The target was TsaE from Marispirochaeta, a protein involved in making the threonylcarbamoyladenosine modification of tRNA. The site comprised one face of a helix near its N-terminus, together with neighbouring strands and loops.

Target sequence: MNSHRCSSPEETISFGRSVGASLTAGDIVSLEGSLGAGKTTMAKGIIEALGVAETVTSPTFTIISEYSGRLPVYHMDLYRIEDEEELIHLGIDEIIYAGGISIIEWIDRLPELPSRYLRVLLEVVQPSGDRLVTVETIEGPSPS

The binder was a nanobody of 112 residues, starting from this sequence: EVQLVESGGGLVQAGGSLRLSCVASGITVEDSMLAWYRQPPGNERDWVATIYREGAGYADSVKGRFTVSRDNAKNTLYLQMNSLEPEDTATYYCWDLFSGIWGQGTLVTVSS

Predicted starting complex, target first:
């Protein structure tokens, strides 16, 4: 078993802090799971561990939220992106590769996945509503 | 099979120092995201420190006093604990976030 069980939003945030605390310049985190799985709750923990005191809110409509921690932190939700032209206009590649920390929801909307990133997968366990969280490093291009 | 074995716990006076070790098998500590947690008597497990690649981070309560490190040749994770306080008394666990495996723990008692 390679998953960790979170039984409350507070536990999800605490797990996020343990992940976020060791991140360094250029690290990319993919938050994965269904709508409502707790991706923004996990992001809150990660962002807090990077020294951000601001309230963390979902970037679903703003697409990109920028925070200042011990380095720049970008929280992105690509759910609403429909084509590559939108990504180019937003400067997503420039942000991802600028040397801050990127936390990305719906990373599969990128036309080309980063060569290395952390994957954090949240799955909802029924009927309890607990989250099973899996963390792994992804290296190399995705298979098509 | 992944196994993590902690050692180095014991009784120490307040203000003292102690180094904990976590010997890993079934994973490579260089490639893993590894953490120390501690469980004070009668309380929940609390996160202490995480190390991943070239980065490390610490809970506020231990910043400046504790240092997490690893020796890749020995496949071992370390926690250097300085300026120990009675509030640091706990069973300390190492944890591999990628495999989800915990060690069995090592007890640290800090006397005043």
């Amino acid at each position: 078993m390679n998953s960790h069980r979170c039984s409350s939003p507070e536990e999800t945030i605490s797990f996020g802090r343990s992940v976020g605390a060791s991140l360094t310049a250029g690290d990319i985190v993919s938050l994965e799971g269904s709508l409502g799985a707790g991706k923004t709750t996990m992001a809150k923990g990660i962002i807090e561990a990077l020294g951000v005191a601001e309230t963390v809110t979902s970037p679903t409509f703003t697409i990109i939220s920028e925070y200042s921690g011990r380095l720049p932190v970008y929280h992105m939700d690509l759910y609403r992106i429909e084509d590559e032209e939108e990504l180019i206009h937003l400067g997503i590649d420039e942000i991802i590769y600028a040397g801050g920390i990127s936390i990305i929801e719906w990373i599969d909307r990128l036309p080309e996945l980063p060569s290395r990133y952390l994957r954090v997968l949240l799955e909802v366990v029924q009927p309890s509503g607990d989250r099973l969280v899996t963390v792994e490093t992804i290296e190399g291009p995705s298979p098509s | 099979e992944v196994q993590l074995v902690e050692s180095g716990g014991g009784l120490v006076q307040a203000g003292g120092s102690l180094r904990l070790s976590c010997v890993a098998s079934g994973i490579t500590v260089e490639d893993s995201m590894l953490a120390w947690y501690r469980q004070p008597p009668g309380n929940e497990r609390d996160w202490v420190a995480t190390i991943y690649r070239e980065g490390a981070g610490y809970a506020d309560s231990v910043k400046g006093r504790f240092t997490v490190s690893r020796d890749n040749a020995k496949n071992t994770l370390y926690l250097q604990m300085n300026s120990l306080e009675p509030e640091d008394t706990a069973t300390y666990y190492c944890w591999d976030l990628f495999s989800g495996i915990w060690g069995q723990g090592t007890l640290v008692t800090v006397s005043s």

All structures and outcomes described here were predicted by computer, and none was tested by experiment. Numbering runs sequentially along each chain, without an antibody scheme, and residues belong to the binder unless marked as the target's.

In the starting model, framework residue W47 lay against target S18 and A21, and M33 of CDR1 against target V19 and L118. CDR2 and CDR3 supplied the other main contacts. A script chose the edits and applied each set to the best design so far.

## Round 1: Y52D, F98N, S99N

Y52 in CDR2 hydrogen-bonded to target R116 and rested on target L118. In CDR3, F98 covered target L118, V135, E136 and T137, while S99 grazed target M1 and N2. Provided all three edits were present, the binder's hold was predicted to loosen greatly.

No reliable binding arrangement emerged, and the starting design was kept. Small polar side chains probably could not cover the largely nonpolar patch beneath the two rings.

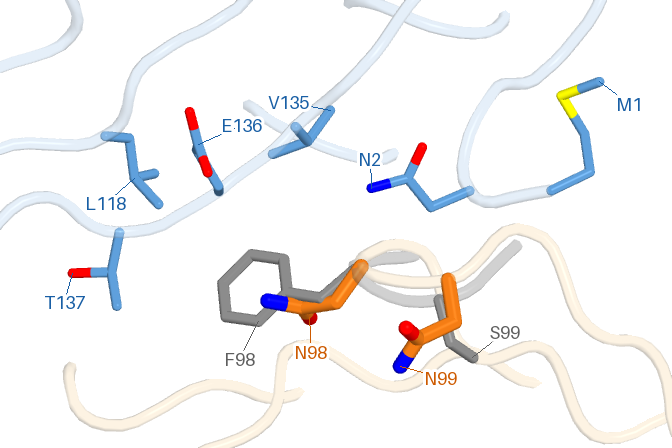
F98N and S99N overlaid on the earlier pose near target M1, N2, L118 and V135, with old side chains gray, new ones orange and target residues blue. Throughout, dashed lines are the polar contacts of just the one model drawn; the text goes by what most predictions agree on, which may be fewer bonds.

## Round 2: T50Q, Y58N, G100R

T50 in CDR2 hydrogen-bonded to the backbone of target S18 and leaned on target S22. Y58 in CDR2 brushed target A21, and G100 in CDR3 brushed target N2. The variant showed far poorer predicted binding and was dropped.

Its position on the target was uncertain. Glutamine may have been too long to preserve the backbone bond, although either of the other edits could have been responsible.

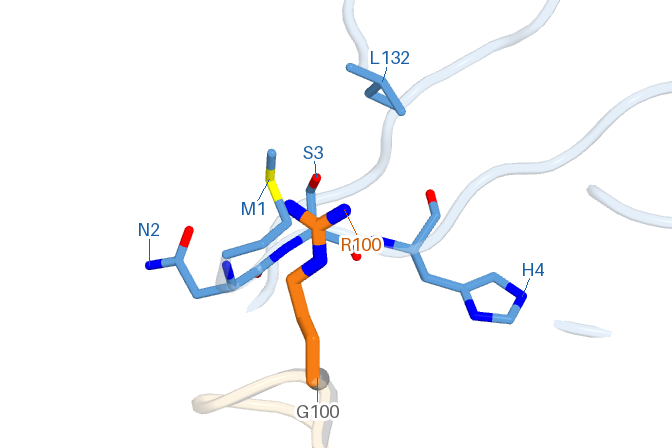
G100R overlaid on the earlier pose, near target N2, S3 and H4.

## Round 3: R53L, G55S, S99N

R53 in CDR2 formed a salt bridge with target D27, close to the like charge of target R116. G55 in the same loop skimmed target S22 and T24, and S99 skimmed target M1 and N2. With these edits in place, modelled binding was much weaker than for the best design so far, which stayed unchanged.

L53 only grazed target R116, and N99 target N2. S55 hydrogen-bonded to the backbone of target S22, and framework Y37 to target S18, but M33, T50 and Y52 each lost some packing. The missing salt bridge was a plausible cost, apparently greater than any relief from charge repulsion.

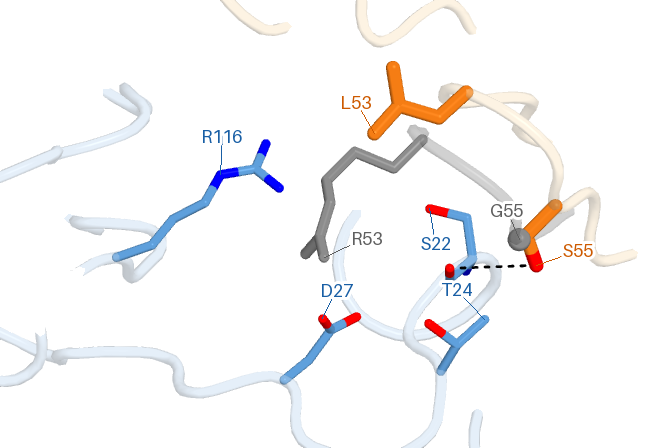
G55S and R53L with target S22, T24, D27 and R116.

## Round 4: I51V, Y52T, S99H

I51 in CDR2 made slight contact with target S22, as did S99 with target M1 and N2. Y52 engaged target R116 and L118. The computed grip of this variant loosened sharply, and it was set aside.

There was no dependable complex to inspect. Threonine retains a hydroxyl but lacks tyrosine's reach and flat surface, which made position 52 the leading suspect.

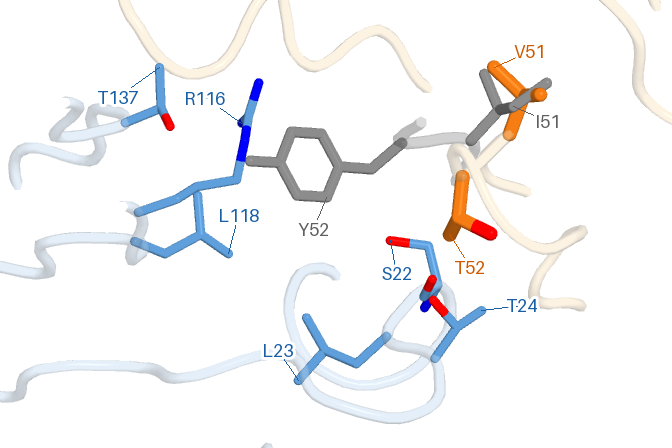
Y52T and I51V overlaid on the earlier pose, near target S22, R116 and L118.

## Round 5: Y52D

This edit exchanged the ring that contacted target L118 and R116 for a short, acidic side chain. In the prediction it seemed to hurt binding severely, so Y52 stayed.

The binder could no longer be placed with confidence. An aspartate might in principle pair with target R116, but it offers little surface to a leucine and is costly to strip of water. This edit alone was enough to produce a loss like that in round 1.

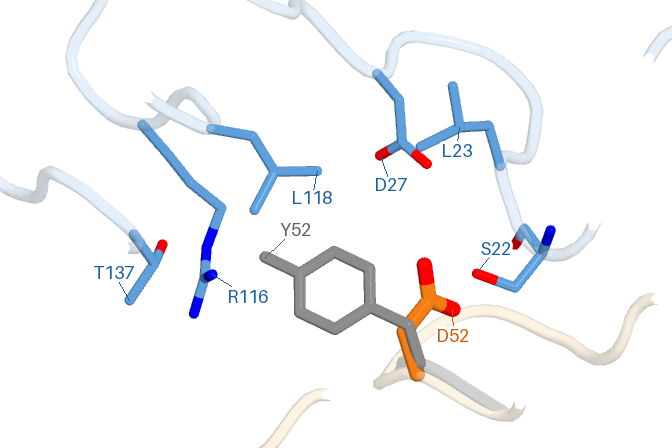
Y52D overlaid on the earlier pose, near target D27, R116 and L118.

## Round 6: T50Y, E54D, F98N

T50 bonded to the backbone of target S18, E54 in CDR2 just reached target T24, and F98 lay across the target's strands. Once these edits were present, the binder's hold was expected to loosen greatly, and none was kept.

The modelling gave no trustworthy arrangement. A tyrosine crowding the helix and the loss of the phenylalanine ring were both reasonable explanations, and this round could not separate them.

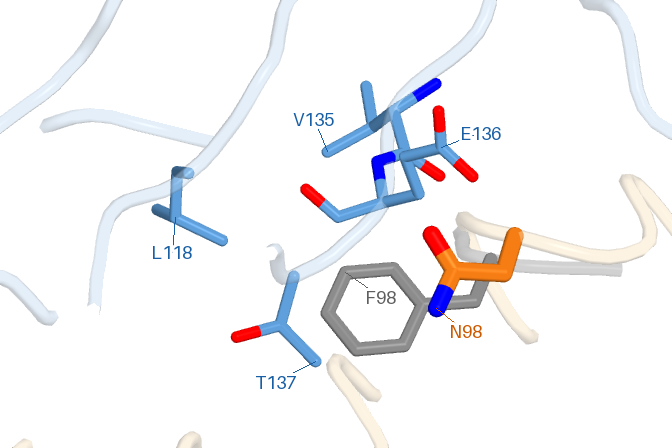
F98N overlaid on the earlier pose, with target L118, V135, E136 and T137.

## Round 7: D31E, Y52W, S99Q

D31 in CDR1 had no consistent partner on the target. Y52 contacted target R116 and L118, and S99 lightly met target M1 and N2. The variant showed better predicted binding and became the best design so far.

W52 gave up the hydrogen bond and settled against target L23 and L118, while M33 lost its packing against target V19. E31 remained without a steady partner, and Q99 touched as lightly as serine had. The broader ring on a nonpolar surface was therefore the likeliest source of the gain, though it was not tested alone.

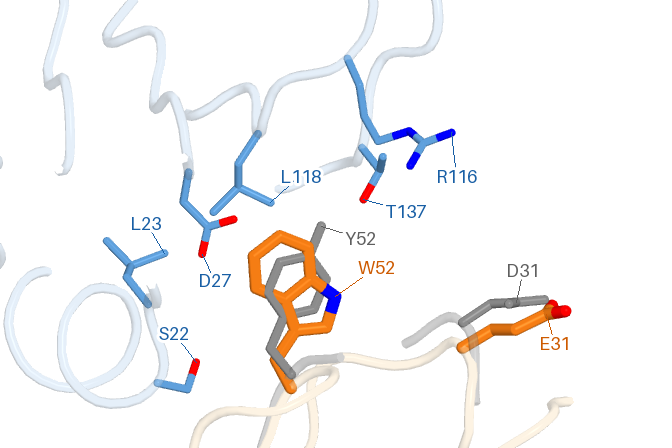
Y52W and D31E, with target L23, R116 and L118.

## Round 8: I51F, W52Y, G55A

I51 grazed target S22, W52 lay on target L23 and L118, and G55 grazed target S22 and T24. With these edits in place, predicted binding was weaker than for the best design so far, and they were discarded.

Y52 contacted target L118 and hydrogen-bonded to target T137. A55 rested on target S22, which F51 still only skimmed. R53 gained a hydrogen bond to target T24, but M33 and T50 lost packing. The result was consistent with a preference for tryptophan at 52, and suggested that added hydrogen bonds need not repay lost packing.

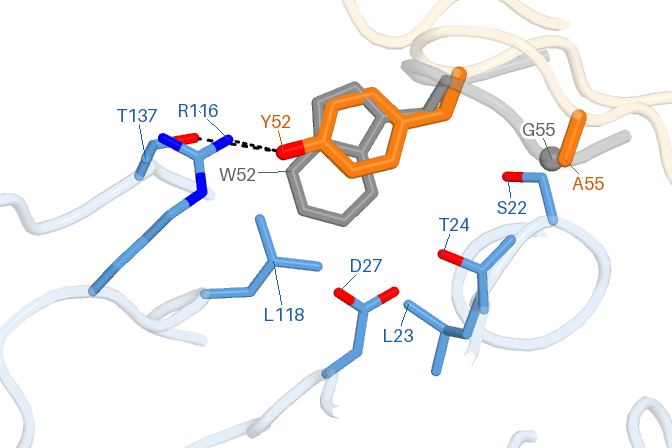
W52Y and G55A with target S22, L23, L118 and T137.

## Round 9: G55S

G55, lacking a side chain, made only glancing contact with target S22 and T24. The modelled grip of the G55S variant neither tightened nor loosened appreciably, so glycine was retained.

S55 sat against target S22 and hydrogen-bonded to its backbone, and framework W102 reached target H4. However, T50 lost its packing with target S22, and W52 with target L23. These changes may have cancelled out. Although the background differed, this also pointed away from G55S as the cause of the loss in round 3.

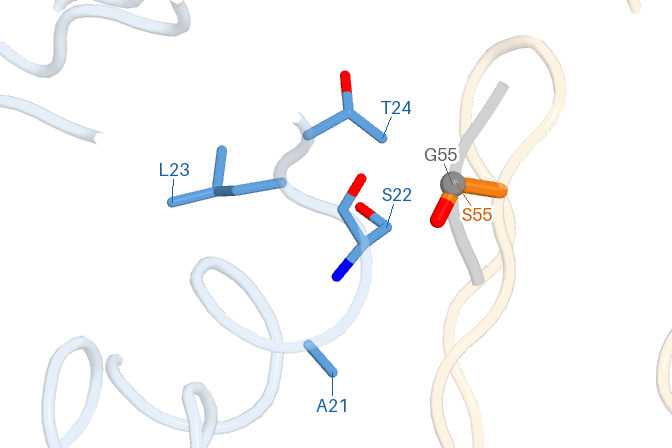
G55S with target A21, S22, L23 and T24.

## Round 10: W95L

W95 in CDR3 rested against target H4, on the N-terminal strand. Replacing it with leucine seemed to help predicted binding, and the edit was carried forward.

L95 itself only brushed target H4 and F15. The gains appeared elsewhere: Y37 met target S18, and L97 of CDR3 met target S18 and V19, although T50 lost its packing with target S22. Removing the bulky ring probably allowed neighbouring residues to seat more closely on the helix.

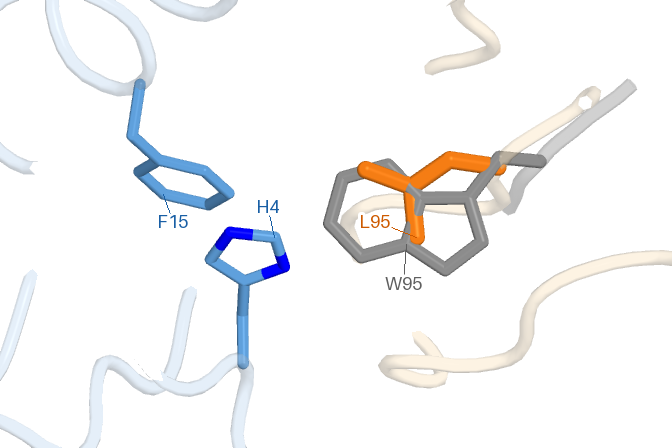
W95L with target H4 and F15.

## Round 11: T50N, W52E, F98N

T50 now lay against target S18 as well as bonding to its backbone. W52 covered target L23, L118 and T137, beside F98 on the strands. With all three replaced, the binder's hold was predicted to loosen drastically, and the variant was rejected.

No convincing complex was found. As in round 1, putting charged and polar groups in place of both rings probably removed the nonpolar centre of the interface.

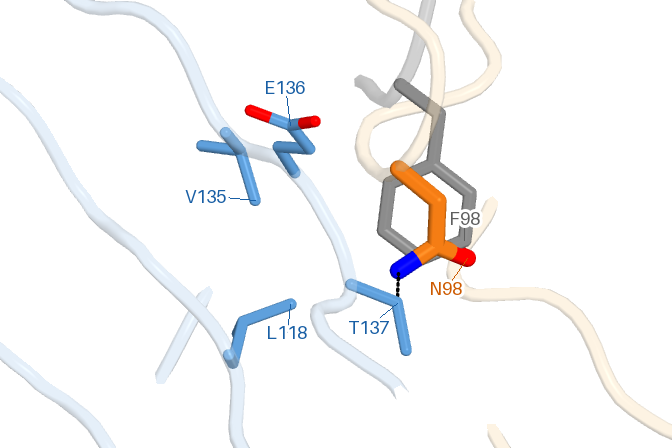
F98N with target L118, V135, E136 and T137.

## Round 12: T50S, G55L, G57Y

These CDR2 positions faced the helix and its end: T50 bonded to target S18, G55 skimmed target S22 and T24, and G57 skimmed target A21. The variant showed far poorer computed binding and was not kept.

Its contacts could not be assigned reliably. Serine preserves threonine's hydroxyl, so suspicion fell more on the large side chains replacing glycines, which could have crowded the helix or reshaped CDR2.

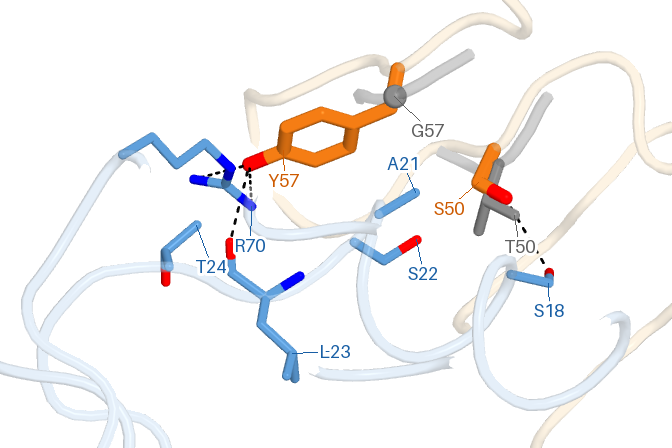
G57Y and T50S with target S18, A21, S22 and R70.

## Round 13: M33P, W52Y, L95W

M33 and W52 both contacted target L118, with W52 also reaching target L23 and T137. L95 brushed target H4 and F15. With these edits in place, binding was expected to be much weaker than for the best design so far, which was retained.

The binder found no well-defined position. The reversions at 52 and 95 undid previously accepted edits, and proline may also have distorted CDR1 by restricting its backbone.

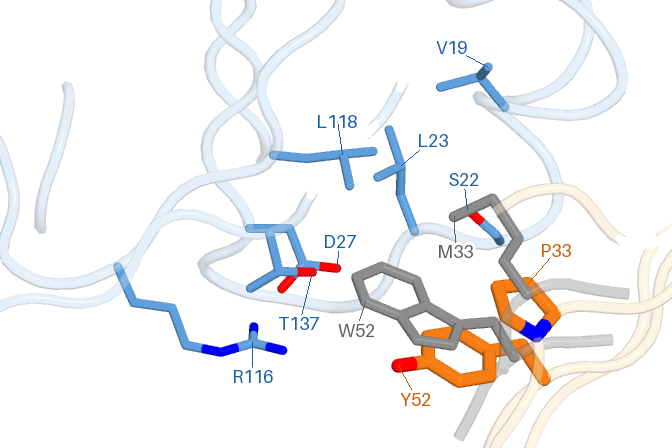
W52Y and M33P with target V19, L23, L118 and T137.

## Round 14: G55V

G55 still made only light contact with target S22 and T24. The predicted grip of the G55V variant stayed about the same, and the edit was not adopted.

V55 pressed against target S22, but W52 lost its packing with target L23, and Q99 lost a backbone-to-backbone hydrogen bond with target N2. As with serine, contacts seemed to be traded without net benefit. Tolerance of valine made G57Y a stronger suspect in round 12, though leucine at 55 was never tried alone.

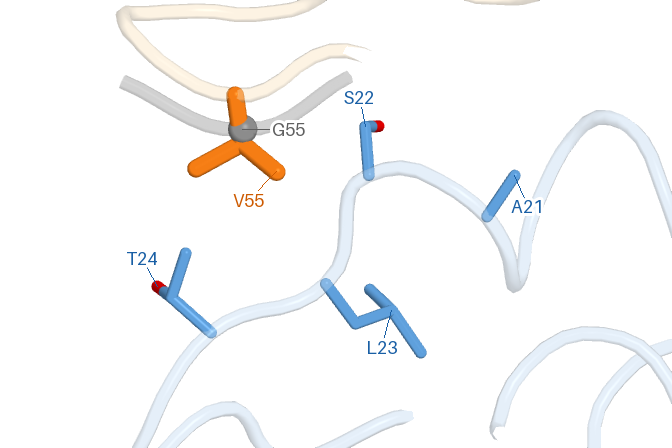
G55V with target A21, S22, L23 and T24.

## Round 15: G57W, F98V, G100A

G57 just reached target A21, and G100 target N2, while F98 spanned target L118, V135, E136 and T137. Together the edits seemed to hurt modelled binding badly, and they were dropped.

No credible binding arrangement remained. Valine is nonpolar but may have been too short to replace the ring, and a large aromatic at 57 again accompanied a large loss.

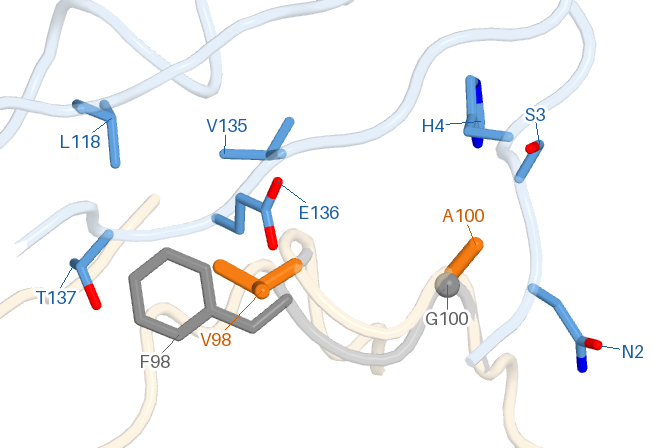
F98V and G100A overlaid on the earlier pose, near target N2, L118 and V135.

## Round 16: T50S, G55S, L95Y

T50 leaned on target S18 and bonded to its backbone, G55 grazed target S22 and T24, and L95 grazed target H4 and F15. Provided these edits were present together, the binder's hold was predicted to tighten, and all were kept.

S50 preserved the backbone hydrogen bond, while S55 rested on target S22 and bonded to its backbone. Y95 both lay against target H4 and hydrogen-bonded to it. Tyrosine, narrower than tryptophan, may have regained that partner while leaving L97 seated on the helix. No single edit could be credited, and G55S alone had earlier been neutral.

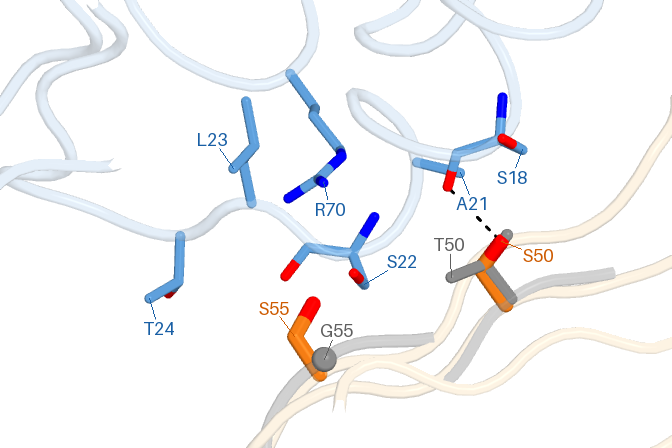
T50S and G55S with target S18, A21, S22 and T24.

## What the predictions favored

The round 16 design was the best overall, with a confidently modelled interface and far better predicted binding than the start. It carried D31E, T50S, Y52W, G55S, W95Y and S99Q.

Final sequence: EVQLVESGGGLVQAGGSLRLSCVASGITVEESMLAWYRQPPGNERDWVASIWRESAGYADSVKGRFTVSRDNAKNTLYLQMNSLEPEDTATYYCYDLFQGIWGQGTLVTVSS

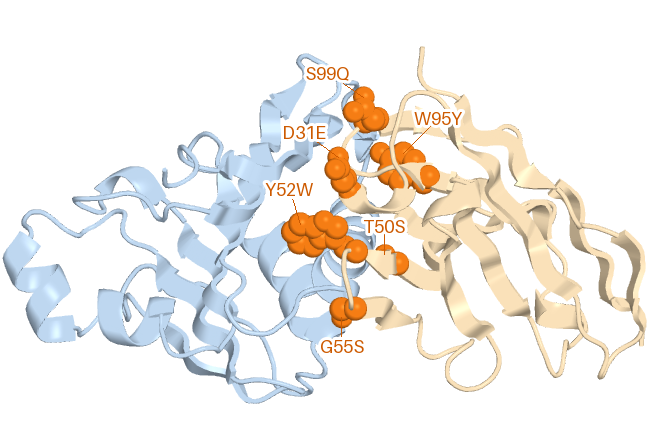
The whole final complex, with the target pale blue, the binder pale orange and side chains that differ from the start as orange spheres.

The predictions favored aromatic cover for the nonpolar patch around target L118, with tryptophan at 52 and phenylalanine at 98, supported by M33. Along the helix, they favored a small hydroxyl-bearing residue at 50 for the backbone of target S18, with W47 and L97 providing packing and Y37 a hydrogen bond. At the edges, R53 paired with target D27, and the backbone of Q99 with target N2. Near target H4, designs with leucine or tyrosine at 95 fared better than those with tryptophan, while position 55 accepted glycine, serine or valine.

The clearest thing to avoid was aspartate at 52. The predictions also disfavored variants that lost F98 or R53, enlarged residue 50, put proline at 33 or placed a large aromatic at 57, although those warnings came only from combined edits.